Q: How does a binder grip a largely helical surface where leucines and phenylalanines lie among charged glutamates and an arginine? It has to cover the greasy side chains without stranding the charges away from water or a partner. That is the problem at this site on a DUF3572 domain-containing protein from Alphaproteobacteria.

The target sequence is: MLGGNGKSMTVEKAEEIATEALLHLTRDPDQVGRFLAVSGIGPESIRTAASEPGFLAGVLEFLMTDEALLLAYCENAGVRPTMIAAARFVLAGDPADHV

The starting nanobody is: EVQLVESGGGLVQPGGSLRLSCAASGRIDDALLVAWYRQAPGKGRELVAGIILGRITFYADSVKGRFTISRDNAKNTLYLQMNSLRPEDTAVYYCAAQLYSSGSDSPNYKDTMNYWGQGTLVTVSS

Folding the sequences together gives this model.
């Protein structure tokens, strides 16, 4: 169950959260490089991958798999980890909510 | 090596508009981040707007709806259109690019090079 202000989480807000997380990753070349490598994105594929509908959800999924990174981002951005999970849920397109 | 040169700053009245340009001496269309930062007197440098991985735009909350970042890859130039300017937008604006190294041992994302322009002053005052 996702708590917090979940009733107000829009796609636009979720995309905002994911974009800020991506910016956080770019501040550390090792972390952004690891994200791209784990995601199977090579330099030649970056712009194509970045335009795919699931790209921003993938950013949040990466963040959620690394607890130290997740907590560092949440402290830096002033967001709770539950907001990251809610944003990922919205962006991943859970079939139950996307009629 | 990439050199970044900003232009277009100046004095403008509140509500006015300016367009900043950043000419790059090398290609920046594959950069991890190309961005405008600003630094007001007595404040730290803040990211204003950016293009991440060549596709994803970011705007600080304070400028959303008023500023638009764009680029012209043929001219290797980054732009910031600033509308509805306010006194709090007064700052030195810097163009920045974060490129990953294409070192000879293997392409990877472990090393990046950060390039900064010298800045252009924007003053918003009556």
């Amino acid at each position: 169950m996702l708590g917090g202000n979940g009733k107000s989480m829009t796609v636009e807000k979720a995309e905002e959260i994911a974009t800020e997380a991506l910016l956080h990753l770019t501040r550390d070349p090792d972390q952004v490089g690891r994200f791209l490598a784990v995601s199977g994105i090579g330099p030649e594929s970056i712009r194509t991958a970045a335009s795919e509908p699931g790209f921003l959800a993938g950013v949040l999924e990466f963040l959620m798999t690394d607890e130290a990174l997740l907590l560092a981002y949440c402290e830096n951005a002033g967001v709770r980890p539950t907001m990251i999970a809610a944003a990922r849920f919205v962006l991943a397109g859970d079939p139950a909510d996307h009629v | 090596e990439v050199q970044l040169v900003e232009s277009g700053g100046g004095l403008v009245q509140p509500g006015g508009s300016l367009r900043l340009s950043c000419a790059a001496s090398g290609r920046i269309d594959d950069a991890l981040l190309v961005a405008w930062y600003r630094q007001a007197p007595g404040k730290g440098r803040e990211l204003v707007a950016g293009i991440i991985l060549g596709r994803i735009t970011f705007y600080a909350d304070s400028v959303k709806g008023r500023f638009t970042i764009s680029r012209d890859n043929a001219k290797n130039t980054l732009y910031l259109q600033m509308n509805s300017l306010r006194p709090e937008d007064t700052a030195v604006y810097y163009c920045a690019a974060q490129l990953y190294s294409s070192g000879s041992d293997s392409p990877n994302y472990k090393d990046t090079m950060n390039y900064w322009g010298q800045g252009t002053l924007v003053t918003v005052s009556s």

A: Every structure and outcome here comes from a prediction, with no binding measured. Residues are numbered sequentially along each chain, not by an antibody scheme. Each design makes one swap in the parent sequence, meaning the best so far.

Q: In the binder's CDR2 loop, Ile56 rests against the target's Thr19 and Phe55. Would you expect isoleucine 56 to alanine to loosen the hold?

A: Yes, the predicted hold loosens. Alanine still meets Thr19 but no longer reaches Phe55, so it probably buries less hydrophobic surface. Isoleucine stays.

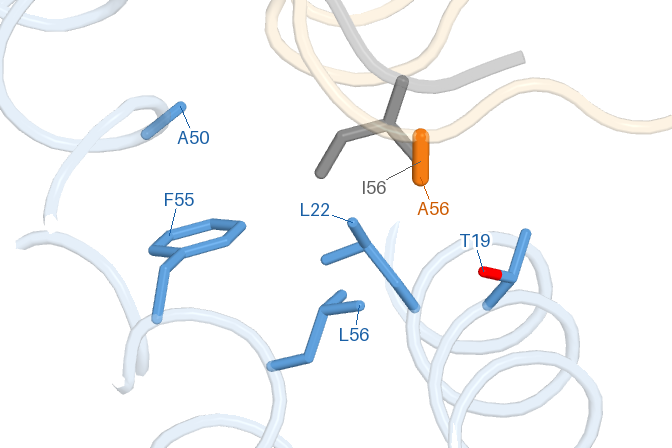
Isoleucine 56 to alanine, with the old side chain gray, the new one orange, and target residues including Thr19 and Phe55 blue. Dashes in these pictures mark polar contacts in a single prediction; the discussion ignores those that don't recur across predictions.

Q: Next door, Arg55 lies against the target's Arg47 and Ala50. Is arginine 55 to lysine harmful or helpful to the complex?

A: Neither; it is modelled as roughly neutral, and the parent sequence stands. Lysine keeps Ala50 and loses Arg47, which suggests that contact between two positive side chains is worth little here.

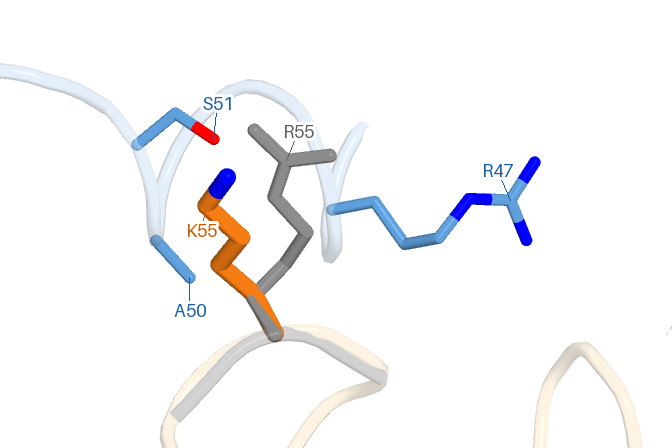
Arginine 55 to lysine, beside target Arg47, Ala50 and Ser51.

Q: Thr112, in CDR3, touches the target's Pro29. I'm curious whether threonine 112 to tryptophan leaves the target bound more firmly.

A: No, less firmly, by the prediction. Tryptophan contacts target Leu36 and Ile46 instead, while binder Tyr100 loses target Ile46 and binder Tyr109 loses target Pro43. The large ring may be displacing its own neighbours.

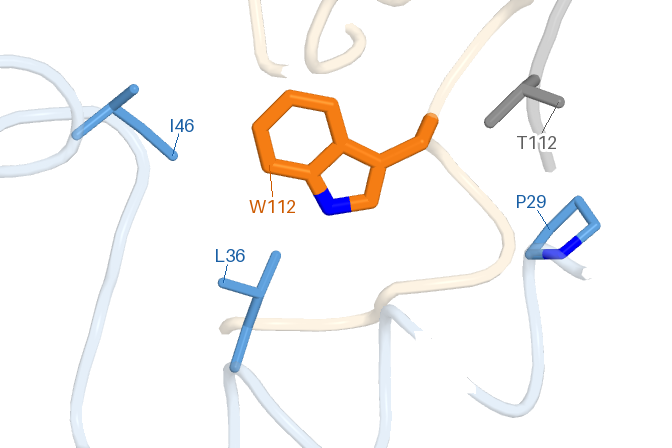
Threonine 112 to tryptophan, with target Pro29, Leu36 and Ile46.

Q: Phe58 in CDR2 covers the target's Thr19, Glu20 and Leu23. Quick check on phenylalanine 58 to tyrosine: gain, loss, or wash?

A: A predicted gain, and Tyr58 enters the parent sequence. The ring covers the same residues, and its hydroxyl may suit the polar surroundings of Glu20. Contacts also shift elsewhere, including a new salt bridge from binder Asp29 to target Arg47, so the cause may not be local.

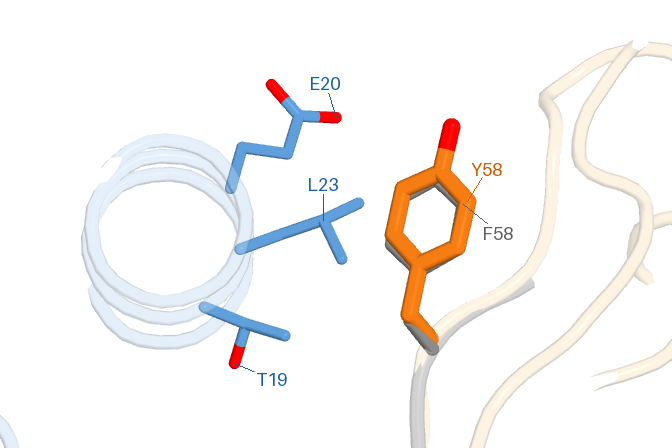
Phenylalanine 58 to tyrosine, against target Thr19, Glu20 and Leu23.

Q: Tyr100 in CDR3 now leans on the target's Leu36 and Ile46. Would the tyrosine 100 to phenylalanine design bind more weakly than the parent sequence, or more strongly?

A: More strongly, the prediction says, so Phe100 is carried forward. The ring moves to target Val32, binder Tyr109 picks up target Ile46, and binder Arg55 gains a hydrogen bond to target Ser51. Shedding the hydroxyl plausibly makes the ring easier to bury among nonpolar residues.

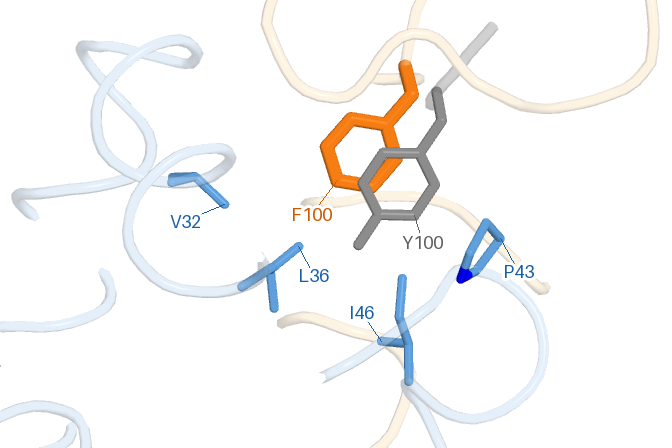
Tyrosine 100 to phenylalanine, among target Val32, Leu36, Pro43 and Ile46.

Q: Binder Tyr58 sits over the target's Thr19, Glu20 and Leu23. If tyrosine 58 to tryptophan were the only difference, would binding remain the same?

A: Yes, computed binding is about the same, and tyrosine stays. Tryptophan keeps those contacts and adds a hydrogen bond to Glu20, which may do little more than replace one with water.

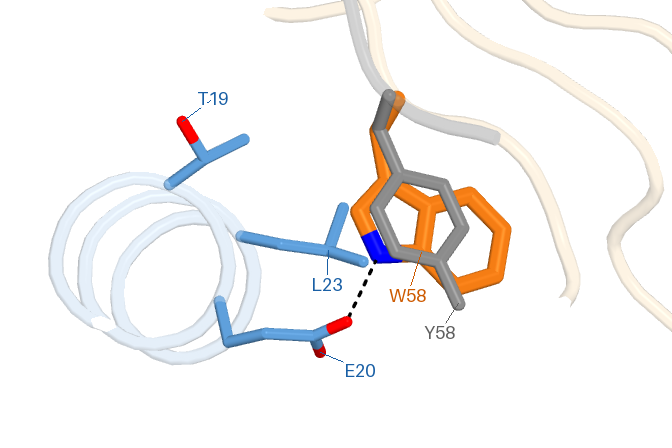
Tyrosine 58 to tryptophan, with target Thr19, Glu20 and Leu23.

Q: In CDR1, Leu33 meets the target's Leu23. Would you expect leucine 33 to isoleucine to loosen the grip?

A: Yes, it loosens in the model. Isoleucine only grazes Leu23. It has the same volume as leucine but branches nearer the backbone, which probably puts its bulk in a less useful place.

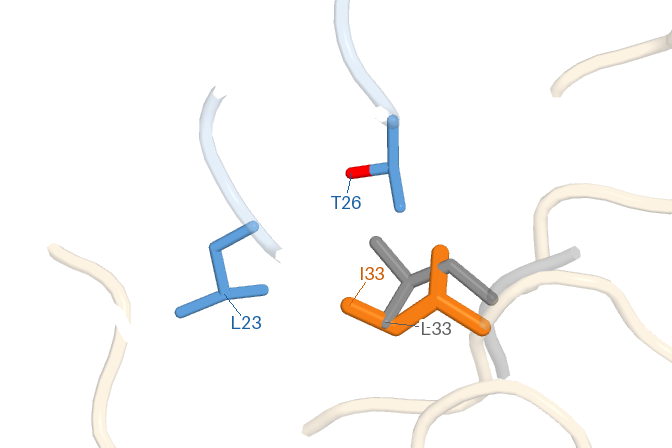
Leucine 33 to isoleucine, near target Leu23 and Thr26.

Q: The parent sequence keeps Leu33 against target Leu23, then. Is leucine 33 to tryptophan harmful or helpful?

A: It is predicted to be very harmful. No reliable arrangement of the complex emerges, so there are no new contacts to read. One possibility is that the bulky ring has no room there.

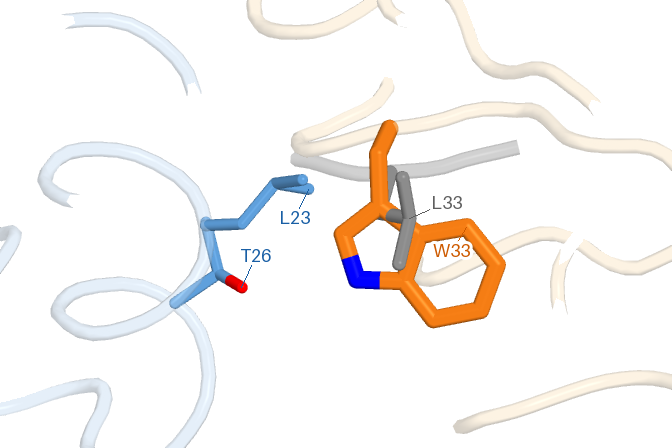
Leucine 33 to tryptophan, with target Leu23 and Thr26.

Q: Gln98 in CDR3 makes a hydrogen bond to the backbone of the target's Thr26. I wonder whether glutamine 98 to asparagine holds the target more firmly.

A: No, the expected hold is less firm. Asparagine loses the bond and scarcely reaches Thr26. It carries the same amide on a chain one carbon shorter, apparently too short for the gap.

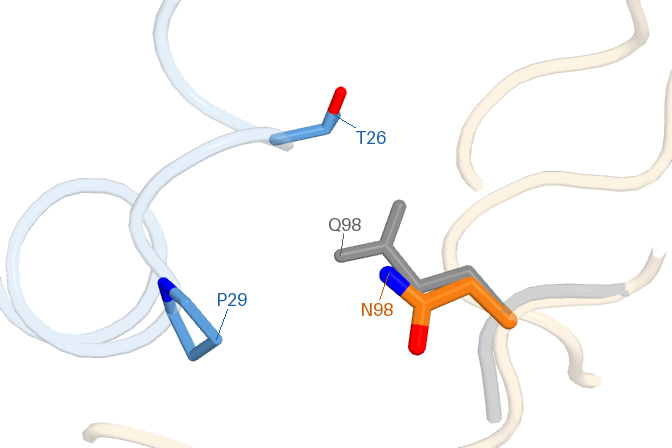
Glutamine 98 to asparagine, near target Thr26 and Pro29.

Q: Ile52 in CDR2 nestles against the target's Leu22 and Leu23. Isoleucine 52 to tryptophan: gain, loss, or wash?

A: A large predicted loss. The binder cannot be placed on the target with confidence, so contacts offer no explanation, though crowding against those leucines is a reasonable guess.

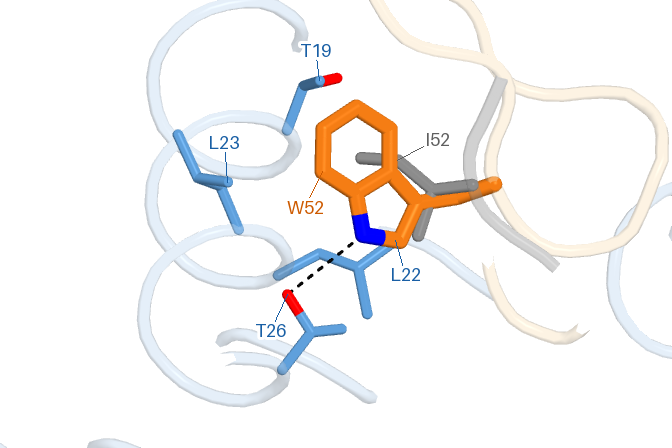
Isoleucine 52 to tryptophan, with target Thr19, Leu22, Leu23 and Thr26.

Q: Binder Thr112 still touches target Pro29. Would the threonine 112 to methionine design be a weaker binder than the parent sequence, or a stronger one?

A: Weaker, as modelled. Methionine trades Pro29 for target Val32, and binder Pro107 comes away from target Pro43. As with tryptophan, a larger side chain seems to rearrange CDR3 unfavorably.

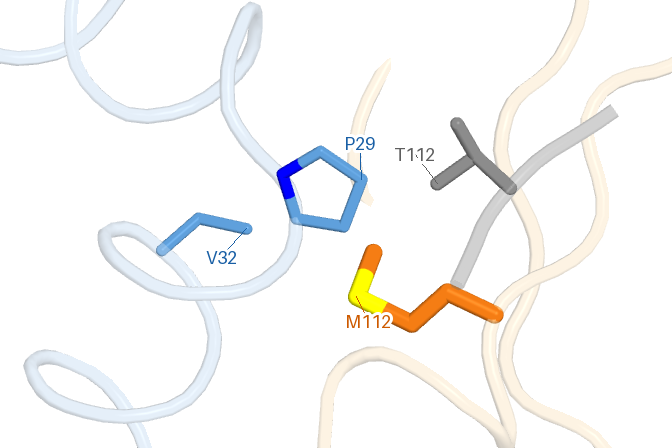
Threonine 112 to methionine, beside target Pro29 and Val32.

Q: Leu53 in CDR2 contacts the target's Ile46 and Phe55. If leucine 53 to phenylalanine were the only change, would binding stay the same?

A: No, it is predicted to increase, and Phe53 joins the parent sequence. The ring keeps both partners and adds target Leu22, Val32, Phe35 and Leu36. It appears to fill a hydrophobic pocket that leucine only partly occupies. Binder Phe100 also settles onto target Leu36 and Pro43.

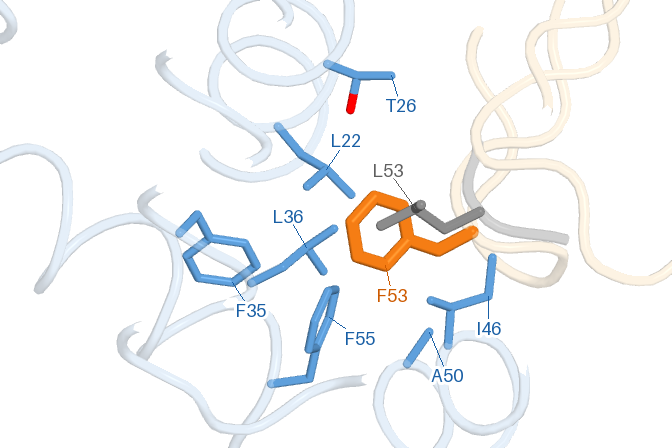
Leucine 53 to phenylalanine, among target residues including Leu22, Phe35, Leu36, Ile46 and Phe55.

Q: Binder Tyr58 now rests on target Glu20 and Leu23. Would you expect tyrosine 58 to asparagine to loosen the hold?

A: Yes, the computed hold is looser. Asparagine touches target Thr19 and forms a hydrogen bond to Glu20, but gives up Leu23. The polar bond probably cannot repay the loss of the ring's broad face.

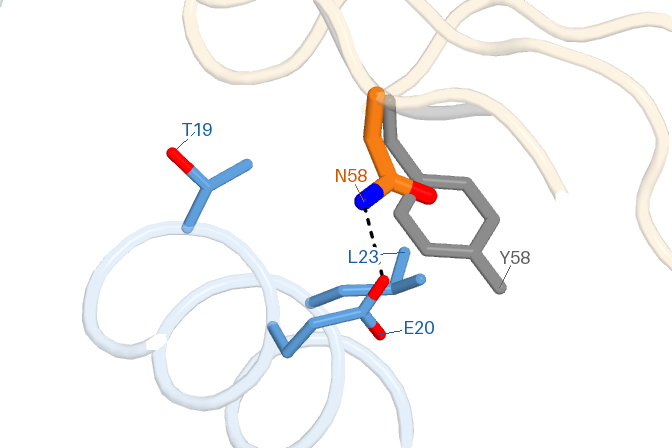
Tyrosine 58 to asparagine, with target Thr19, Glu20 and Leu23.

Q: Binder Gln98 still bonds to the backbone of target Thr26. Is glutamine 98 to arginine harmful or helpful?

A: Harmful, according to the prediction. Arginine keeps that hydrogen bond, so the bond alone doesn't explain the preference. Extra bulk or charge may disturb the nearby fit, since binder Phe53 loses target Phe35 and binder Phe100 loses target Pro43.

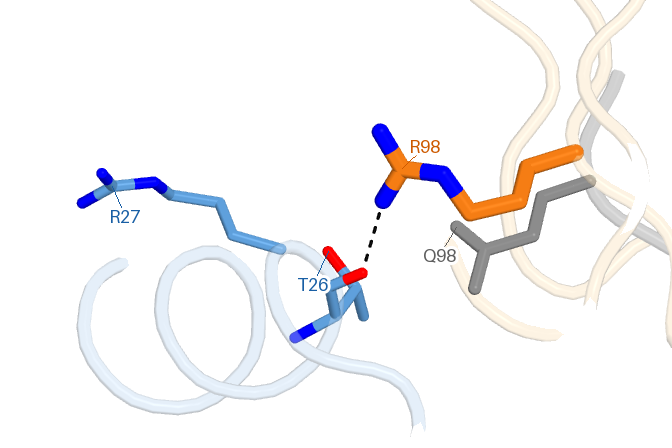
Glutamine 98 to arginine, beside target Thr26 and Arg27.

Q: With binder Tyr58 still against target Glu20 and Leu23, I'm curious whether tyrosine 58 to lysine leaves the target more firmly bound.

A: No, less firmly in the model. That is despite a salt bridge to Glu20 and contacts with target Thr19 and Leu23. Pairing charges means stripping water from both, and a flexible chain probably covers this surface less well than a ring.

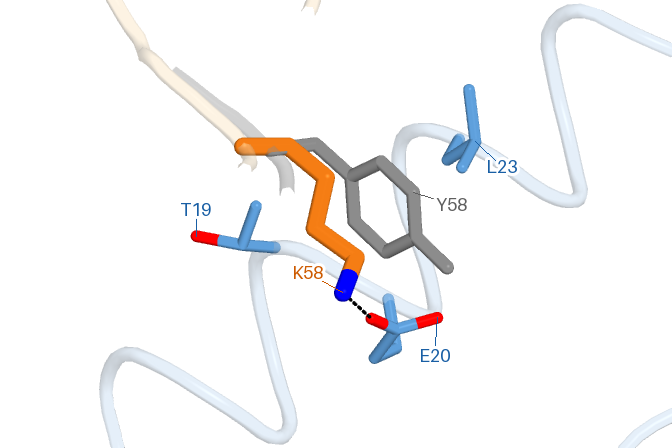
Tyrosine 58 to lysine, near target Thr19, Glu20 and Leu23.

Q: Binder Phe100 lies on target Leu36 and Pro43. Quick check on phenylalanine 100 to leucine: gain, loss, or wash?

A: A predicted wash, so phenylalanine stays. Leucine reaches the same partners, which suggests that this position needs nonpolar bulk more than an aromatic ring.

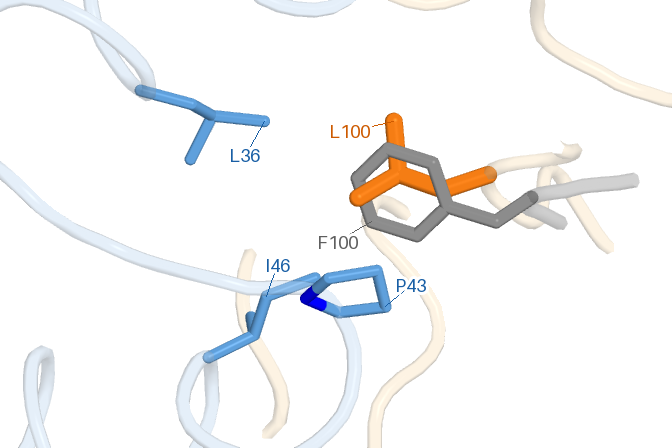
Phenylalanine 100 to leucine, with target Leu36, Pro43 and Ile46.

Q: Which design comes out best overall?

A: The one combining phenylalanine 58 to tyrosine, tyrosine 100 to phenylalanine and leucine 53 to phenylalanine. It is predicted to be far better than the starting nanobody, and its interface is modelled with confidence.

Its sequence is: EVQLVESGGGLVQPGGSLRLSCAASGRIDDALLVAWYRQAPGKGRELVAGIIFGRITYYADSVKGRFTISRDNAKNTLYLQMNSLRPEDTAVYYCAAQLFSSGSDSPNYKDTMNYWGQGTLVTVSS

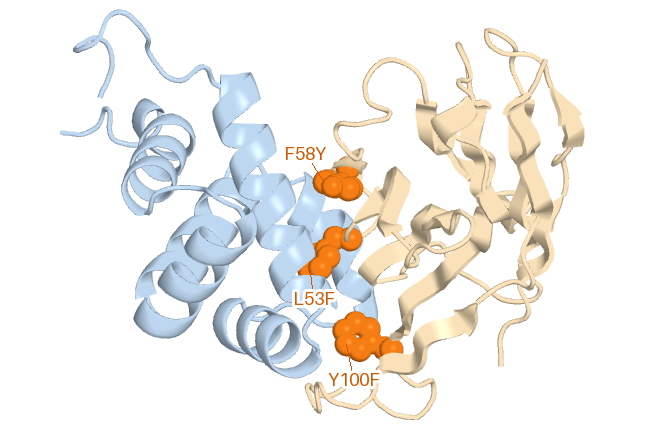
The whole final complex, with the target pale blue, the binder pale orange, and the side chains that differ from the start as orange spheres.

Q: So what does this target want from a binder?

A: The predictions favor a closely fitted hydrophobic centre. On the binder, that means phenylalanine at 53 for the pocket, Leu33 and Ile52 against target Leu23, and isoleucine over alanine at 56. Position 100 does well with a nonpolar side chain, either phenylalanine or leucine. Position 58 prefers a ring bearing a polar group, tyrosine or tryptophan, where target Glu20 meets Leu23.

Among polar contacts, binder Gln98 seems to have the reach for the target's backbone without arginine's bulk or charge, while position 55 accepts arginine or lysine. Salt bridges link binder Asp29 and Asp30 to target Arg47, and binder Lys64 to target Glu16, though no swap tests their worth.

The predictions argue most strongly against tryptophan at binder positions 33 and 52. They also disfavor isoleucine at 33, large side chains at 112, and giving up the ring at 58 for a hydrogen bond or salt bridge.